Side-chain swaps in a nanobody against a Campylobacterota deaminase domain

The target is a CMP/dCMP-type deaminase domain-containing protein from Campylobacterota, and the sequence shown may be just one domain of it.

Target sequence: MSDDDRAMMILEKAVFRAKKELEVNQNFRPFAMILHDDGKIKSIENRVEDIEESYELLRNSMEIRAREDSVDVIALVIDTLIPERFAKDVPTGIRLHLEEKSQENKQVSARYIYVPYELCKTTTSSDIFAKLYPPVPVGFPAEFIKKPKV

The site centres on the target strand from Y117 to T122, neighbouring strand residues such as D79, T80 and T92, and the loop holding Q26. The binder is a 126-residue nanobody (VHH).

Starting design: EVQLVESGGGLVQPGGSLRLSCAASGRTSSLDAMAWFRQAPGQEREFVAGIALRLGKRLYADSVRGRFTNSRDNSKNTLYLQMNSLRAEDTAVYYCAAQGKSSFRNLFDRNEYDYWGQGTLVTVSS

The predicted pose of the binder on its target:
């Protein structure tokens, strides 16, 4: 499995989970996914009711877990407003914070991927769906998977 | 509790525009969502557009997407519905509704809304 295939797999799984929760609850809570070098994906979440506190605790957990040698990719996933400079017509999105071990030697080795979405109800049925729009990537230096400084 | 008062209804020609307002008062800090529903004669009350208040997330019925826009003014606790390109089938009584704070609830389901306004009539006719 190529490095691109590994990153795509975790992205697709995270987006699918977020999409399903949006269609059922019109919301989703912060969660993380870790792809290990054995190809297994582990989901991480907490029961903290305050959304901002839940996210911060999740971030803190990722700082510790991302140091493990067996971690190939992390994804930290939130429901958010897209910054205006990246938003066109659709202001809300699924944001994935992706970091990949395969990219650790690069200056820009992390990215946000914003997947804009709208929630709609069809007029002919009770179906609720999340219409997803093309992803908007934004690169930045890694925060979790990075080389030791010493 | 929460009180909702709609205004802005009236008579308009096809292709015209109207802006509805819903003023909320009372314990508005405890609301999770606000929405517009409408009811034409002989029909059930149907979802038109809504806002989940935490992110300002907007939701639309497919039949109005692109023509109607939700917005809110937090300083006045007011929900607006900008209705453009109006058609005869948009003729209805429009109701503002709100959900109190609770476990995640279906934002499209009229039965999950706790507070309702009196309605404002919109007539689209030549």
């Amino acid at each position: 499995m190529s490095d691109d295939d590994r990153a795509m797999m975790i992205l697709e799984k995270a987006v699918f989970r977020a999409k399903k929760e949006l269609e059922v609850n019109q919301n989703f809570r912060p969660f993380a996914m870790i792809l290990h070098d054995d190809g297994k994906i582990k989901s991480i979440e907490n029961r903290v009711e305050d959304i901002e506190e839940s996210y911060e605790l999740l971030r803190n957990s990722m700082e510790i877990r991302a140091r493990e040698d067996s971690v190939d990719v992390i994804a930290l996933v939130i429901d958010t407003l897209i910054p205006e400079r990246f938003a066109k017509d659709v202001p809300t999105g699924i944001r994935l914070h992706l970091e990949e071990k395969s990219q650790e030697n690069k200056q820009v080795s992390a990215r946000y991927i914003y997947v804009p979405y709208e929630l709609c109800k069809t007029t002919t049925s009770s179906d609720i769906f999340a219409k997803l729009y093309p992803p908007v990537p934004v690169g930045f230096p890694a925060e979790f998977i990075k080389k030791p400084k010493v | 509790e929460v009180q909702l008062v709609e205004s802005g209804g009236g008579l308009v020609q096809p292709g015209g525009s109207l802006r509805l307002s819903c003023a909320a008062s009372g314990r508005t800090s405890s609301l999770d969502a606000m929405a517009w529903f409408r009811q034409a004669p002989g029909q059930e009350r149907e979802f038109v557009a809504g806002i989940a208040l935490r992110l300002g997330k907007r939701l639309y019925a497919d039949s109005v997407r692109g023509r109607f826009t939700n917005s809110r003014d937090n300083s006045k606790n007011t929900l607006y519905l900008q209705m453009n390109s109006l058609r005869a089938e948009d003729t209805a009584v429009y109701y503002c509704a709100a959900q109190g704070k609770s476990s995640f609830r279906n934002l499209f389901d009229r039965n999950e809304y706790d507070y309702w306004g009196q309605g404002t009539l919109v007539t689209v006719s030549s």

Residues are numbered sequentially along each chain, not by an antibody scheme. At the start, the binder's CDR2 meets the target around D79 and Y117, its framework residues Y60 and D62 hydrogen-bond to the target strand backbone to backbone, and its CDR3 lies by target Q26.

All structures and binding effects described here are predicted by computation, and none has been measured. Each mutant carries one swap in the binder and is compared with the incumbent, the best design up to that point.

1. Problem: What does N106S, in CDR3, do to the starting design? Solution: The swap is predicted to be severely damaging. N106 only grazes target Q26 and I128, yet with serine the complex cannot be modelled with confidence. Such faint contacts do not explain so large an effect, though the shorter side chain might support the loop less well. The starting design remains the incumbent.

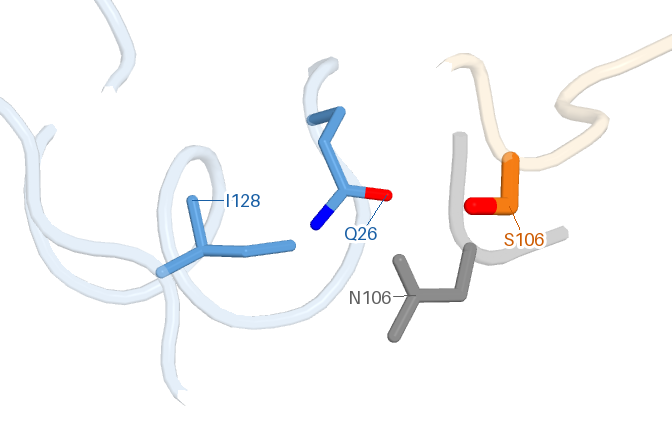
N106S near target Q26 and I128, with the old side chain in gray, the new one in orange and target residues in blue. Throughout, dashed lines are the polar contacts of just the one model drawn; some don't hold up in repeat predictions, and the text doesn't count them.

2. Problem: How does L55Y, which puts an aromatic ring into CDR2, fare? Solution: It is predicted to be highly damaging. L55 rests against target D79 and T80, whereas the tyrosine mutant has no reliable placement on the target. A long, rigid ring may fit poorly where a branched aliphatic side chain sits. The incumbent keeps its leucine.

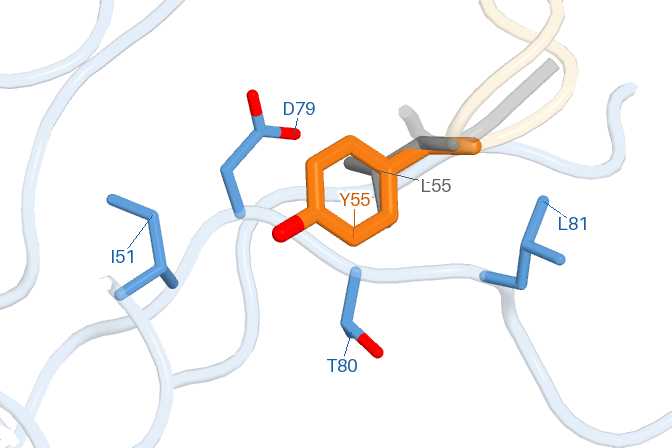
L55Y with target I51, D79, T80 and L81.

3. Problem: What follows from N106D, which gives CDR3 an acid in place of an amide? Solution: This swap is predicted to be advantageous, and the mutant becomes the incumbent. Where asparagine only brushed target Q26, aspartate hydrogen-bonds to it. Aspartate keeps the reach that serine lacks and is a strong acceptor, which plausibly suits a glutamine partner. The interface also shifts: binder R58 pairs its backbone with target L119, and binder K57 and Y60 touch target L119 and E118, respectively. Binder R54, L59 and F104 give up their respective contacts with target I51, Q26 and R29.

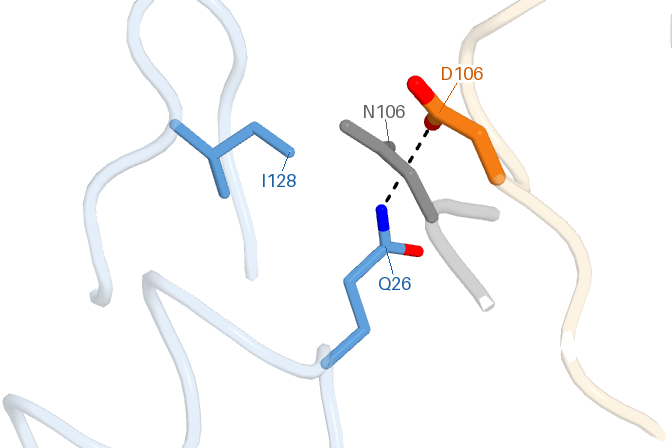
N106D with target Q26 and I128.

4. Problem: What is the effect of L55T in CDR2? Solution: The prediction is that it is strongly damaging. In the incumbent, L55 leans on target D79, but with threonine no dependable bound arrangement emerges. Threonine is shorter, more polar and branched closer to the backbone, so it probably cannot cover the same surface. The swap is dropped.

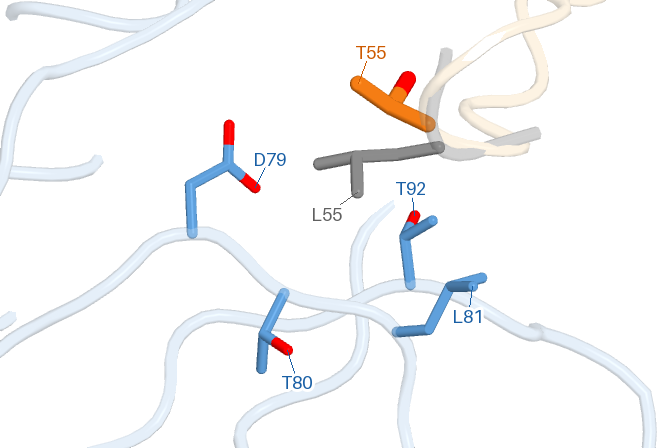
L55T with target D79, T80, L81 and T92.

5. Problem: What happens when G56N adds a side chain to the next CDR2 position? Solution: The swap is predicted to be highly advantageous and is carried forward. G56 only skims target P91 and T92. N56 sits against P91 and makes a backbone hydrogen bond with T92. Its neighbours L55 and K57 gain backbone hydrogen bonds with that same target residue, and K57 also settles against it. Replacing flexible glycine may steady the loop in a shape that matches this strand.

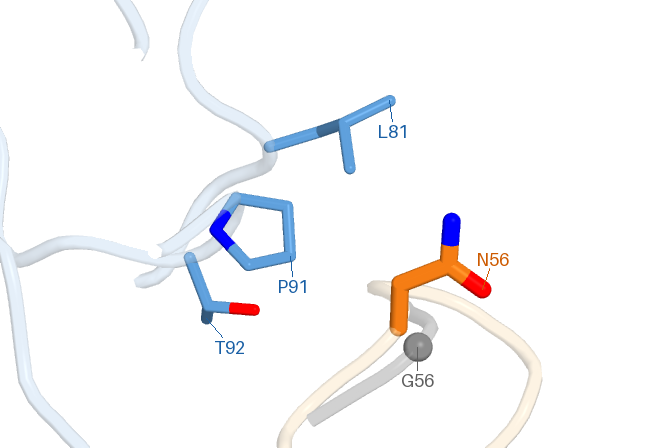
G56N with target L81, P91 and T92.

6. Problem: How does N56S, with a smaller polar side chain at that spot, compare? Solution: It is predicted to be tolerated, with essentially no change. Serine retains both the contact with target P91 and the backbone hydrogen bond to target T92. This suggests that the advantage over glycine depends on loop shape more than on asparagine's amide. The incumbent stays, with N56.

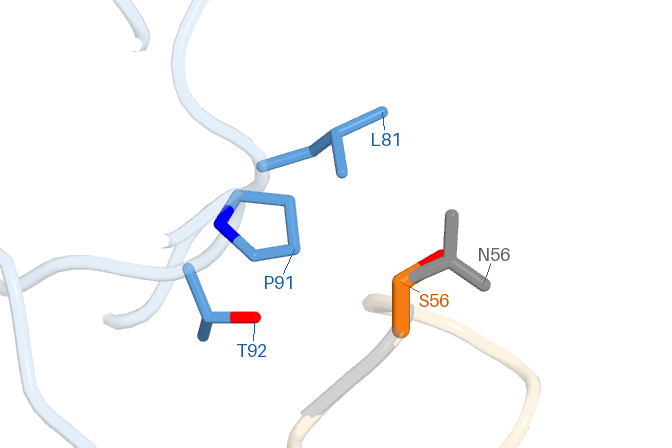
N56S with target L81, P91 and T92.

7. Problem: What comes of F108W, which enlarges an aromatic ring in CDR3? Solution: The mutant is predicted to suffer severe damage. F108 nestles among target Q26, L119, C120, K121 and I128, and tryptophan keeps all of these except Q26. Binder D106 and L107 also lose their hydrogen bonds to Q26, and binder K57 loses its backbone bond to target T92, while binder D62 picks up a contact with target T122. The larger ring seems to push CDR3 away from Q26. F108 stays.

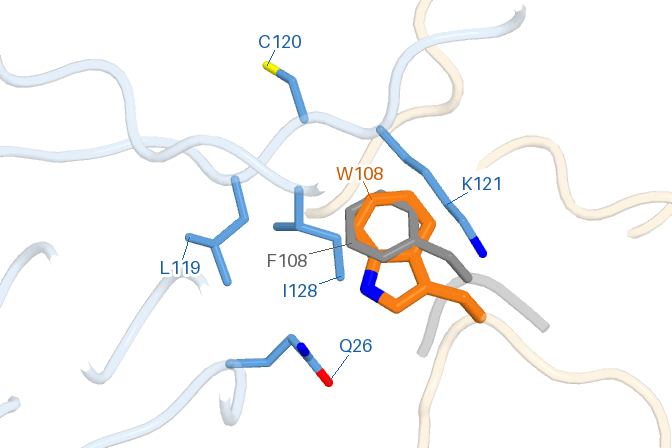
F108W with target Q26, L119, C120, K121 and I128.

8. Problem: What does L55Y do in CDR2 now that N56 and D106 are present? Solution: Again it is predicted to be strongly damaging. Tyrosine preserves leucine's contacts with target D79 and T80 and its backbone hydrogen bond to target T92. It even reaches target L81, and binder R54 forms a salt bridge with target E52. These contacts do not account for the result, and they show that touching more of the target need not improve a design. The incumbent is unchanged.

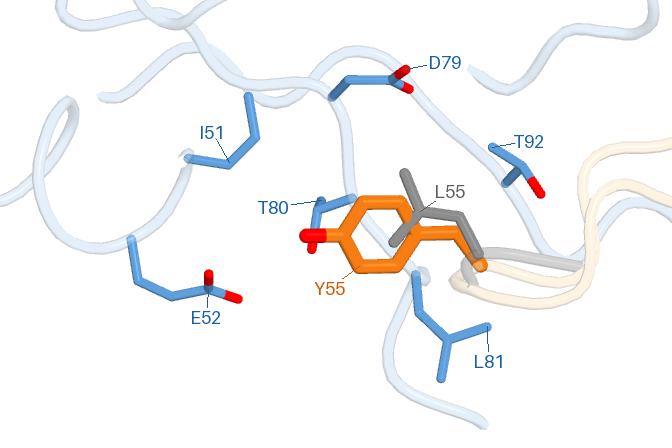
L55Y with target I51, E52, D79, T80, L81 and T92.

9. Problem: Where does L55S, a small polar swap in CDR2, lead? Solution: This one is predicted to be highly damaging. Serine loses leucine's contacts with target D79 and T80 and its backbone bond to target T92, coming only faintly into contact with T92 and target L81. Binder N56 and K57 lose their hold on T92 as well. Leucine's bulk appears to help seat this whole stretch of loop, and it is retained.

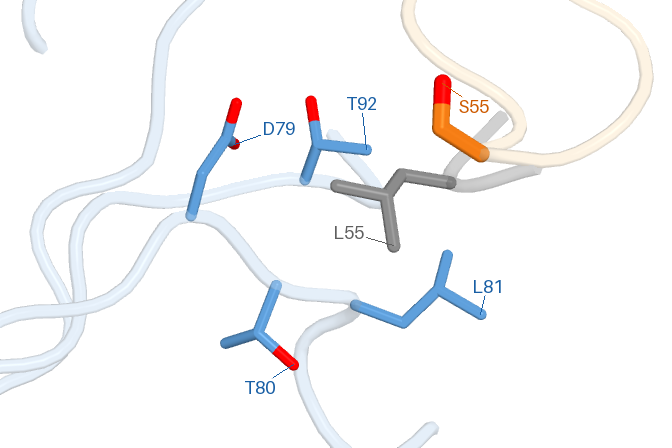
L55S with target D79, T80, L81 and T92.

10. Problem: How does the design respond to K57Q, which removes a positive charge from CDR2? Solution: The swap is predicted to be damaging. K57 forms a salt bridge with target D79, hydrogen-bonds to target Y117 and the backbone of target Q26, and lies against target T92, Y117 and L119, with a backbone bond to T92. Glutamine keeps the links to Q26 and Y117 but loses D79, T92 and L119, and binder N56 slips off target P91. This mutant alone cannot tell which loss matters. K57 stays in the incumbent.

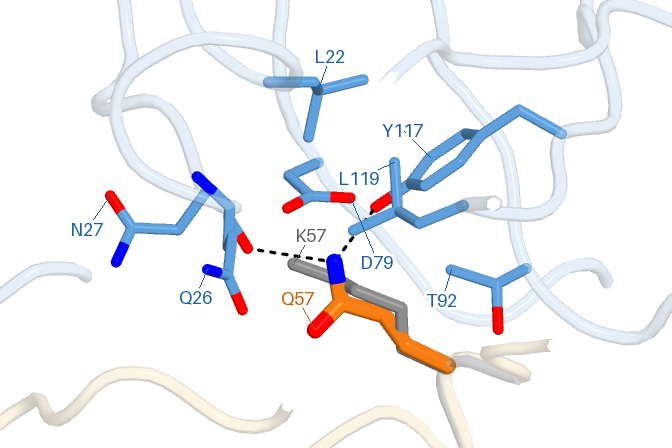
K57Q with target L22, Q26, N27, D79, T92, Y117 and L119.

11. Problem: What is the result of L55N, which sets an amide in CDR2? Solution: A strongly damaging effect is predicted. Leucine lies against target D79 and T80 and bonds through the backbone to target T92, but the asparagine mutant finds no convincing position on the target. The side chains branch alike, so the shift to a smaller, polar group is a likely cause. The swap is not kept.

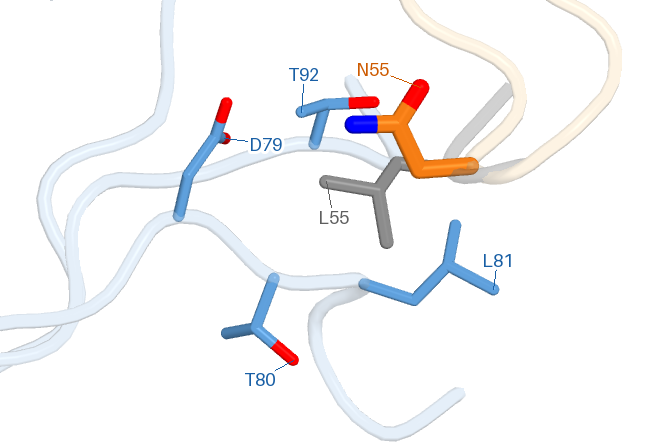
L55N with target D79, T80, L81 and T92.

12. Problem: How does K57T, with a short, branched side chain in CDR2, turn out? Solution: It is predicted to be advantageous, making this mutant the new incumbent. Threonine gives up the salt bridge with target D79 and the hydrogen bonds to target Q26 and Y117. It keeps the backbone bond to target T92 and the close fit against target T92, Y117 and L119. Binder R58 gains contact with target E118, while binder N56 leaves target P91. Since glutamine and threonine both lose the charge, the fit against T92 and L119, which only threonine preserves, probably matters more than the salt bridge.

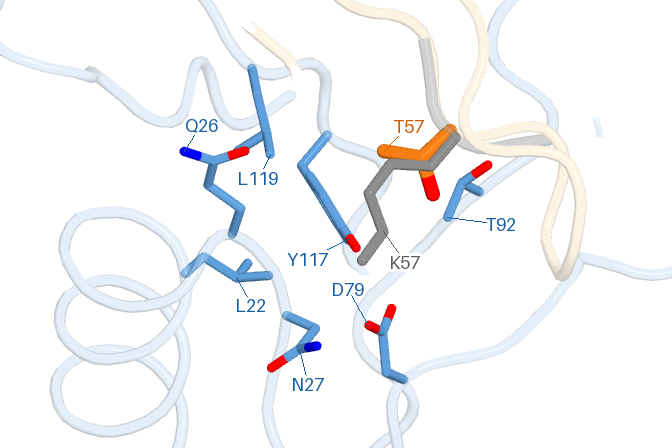
K57T with target L22, Q26, N27, D79, T92, Y117 and L119.

13. Problem: What does R58S, at the following CDR2 position, bring? Solution: The swap is predicted to be severely damaging. R58 makes a salt bridge with target E118, hydrogen-bonds to the backbone of target D89, lies along target P91 and E118, and pairs its backbone with target L119. With serine, the model offers no trustworthy complex. Serine could in principle keep the backbone pairing, so arginine's reach and charge are the likely missing features. R58 remains.

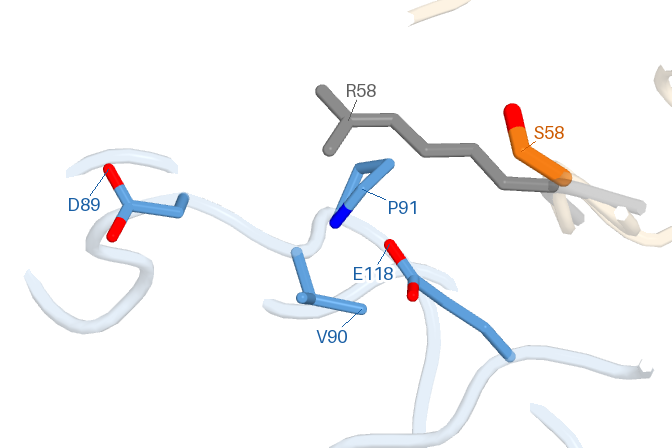
R58S, laid onto the incumbent's pose, with target D89, V90, P91 and E118.

14. Problem: What difference does L59F, an aliphatic-to-aromatic swap in CDR2, make? Solution: It is predicted to be tolerated, leaving the design about level with the incumbent. L59 touches target L119, and phenylalanine touches both L119 and target Q26. Meanwhile binder T57 loses contact with L119, and binder L107 no longer leans on Q26. The ring seems to take over surface that its neighbours were covering, for no net benefit. The incumbent keeps L59.

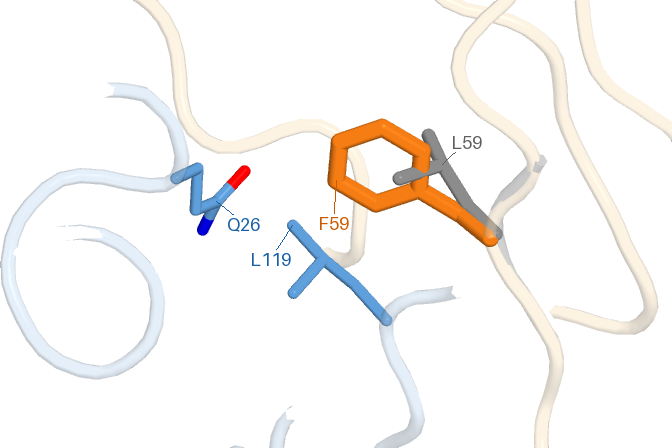
L59F with target Q26 and L119.

15. Problem: What happens when F104S takes a ring out of CDR3? Solution: The swap is predicted to be tolerated, with no appreciable change. F104 rests on target N25, while serine makes no lasting contact with the target. A ring against a polar residue at the rim of the site apparently contributes little. With nothing gained, F104 stays.

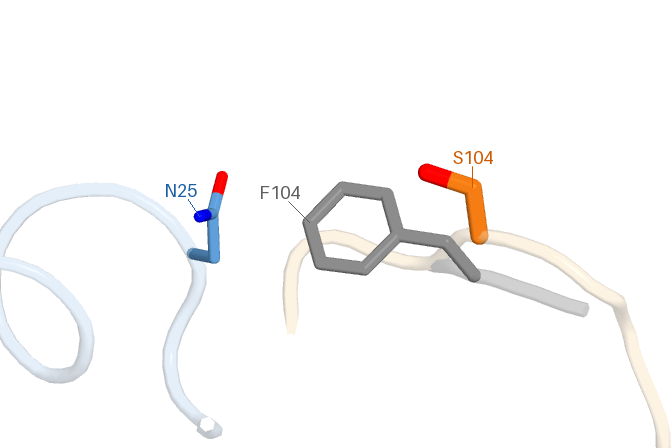
F104S with target N25.

16. Problem: How does L55N fare in CDR2 with T57 in place? Solution: Once more it is predicted to be highly damaging. Asparagine hydrogen-bonds to target D79 and keeps both the contact and the backbone bond with target T92. However, it loses leucine's snug fit against target D79 and T80, and binder T57 no longer lies against T92. The added polar bond seems a poor exchange for nonpolar coverage. The incumbent stands.

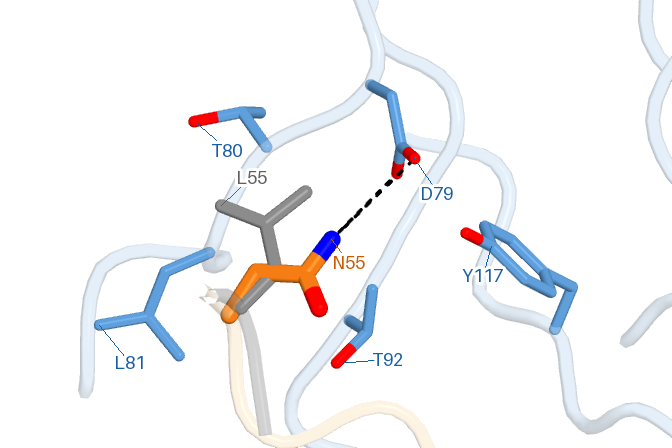
L55N with target D79, T80, L81, T92 and Y117.

17. Problem: What is the consequence of R105Y in CDR3? Solution: The prediction is for a severely damaging effect. R105 has only a glancing contact with target Q26, yet the binding geometry of the tyrosine mutant is left uncertain. The contacts do not explain this, although arginine might help shape CDR3 from within the binder. The swap is set aside.

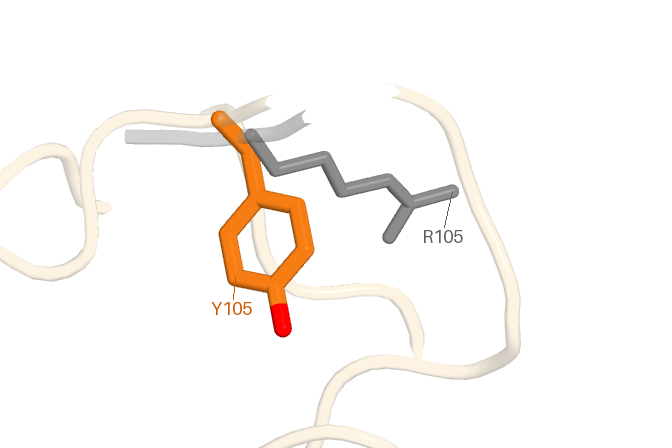
R105Y, laid onto the incumbent's pose, with no target residue near enough to be drawn.

18. Problem: What does R58D, a charge reversal in CDR2, do? Solution: It is predicted to be strongly damaging. Arginine's links to target D89, P91, E118 and L119 give way to a complex that cannot be placed reliably. Aspartate would bring a negative charge near acidic E118, but neutral serine also fares badly, so losing the long, positive side chain may be explanation enough. The incumbent keeps R58.

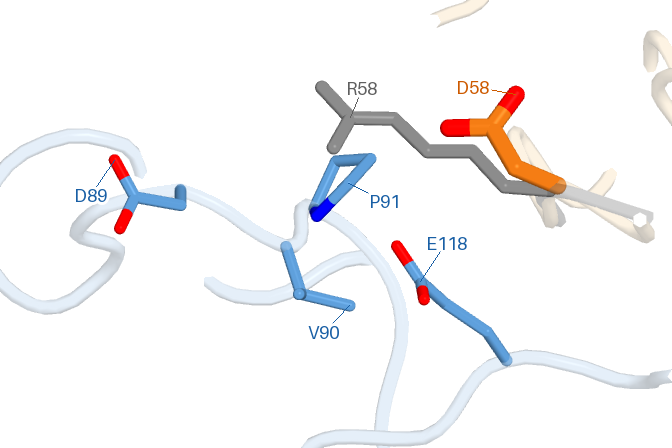
R58D, laid onto the incumbent's pose, with target D89, V90, P91 and E118.

The best design overall is mutant 12, which carries N106D, G56N and K57T. It is predicted to be far better than the starting design, and its interface is modelled with confidence.

Final design: EVQLVESGGGLVQPGGSLRLSCAASGRTSSLDAMAWFRQAPGQEREFVAGIALRLNTRLYADSVRGRFTNSRDNSKNTLYLQMNSLRAEDTAVYYCAAQGKSSFRDLFDRNEYDYWGQGTLVTVSS

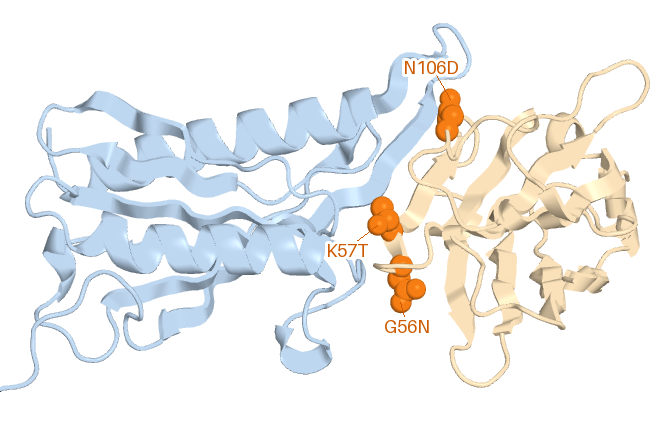
The whole final complex, with the target in pale blue, the binder in pale orange and the side chains that differ from the start as orange spheres.

For this target, the predictions favor a CDR2 that follows the exposed strands closely. Binder positions 55 to 57 make backbone hydrogen bonds with target T92, while R58, Y60 and D62 pair with the target backbone along L119 to K121. Position 55 is best left as leucine, against target D79 and T80, since smaller polar residues and tyrosine are all predicted to be strongly damaging. At 56, asparagine or serine is preferred to glycine. At 57, compact threonine against target T92, Y117 and L119 outdoes both lysine and glutamine. Position 58 calls for arginine, with its reach to target E118 and D89.

In CDR3, the predictions favor aspartate at 106 to hydrogen-bond with target Q26, and phenylalanine at 108 to fit among target Q26, L119, C120, K121 and I128. There is more freedom at binder positions 59, which accepts phenylalanine, and 104, which accepts serine. They argue against tryptophan at 108, serine or aspartate at 58, and serine at 106 or tyrosine at 105, where even a residue that hardly meets the target can matter greatly.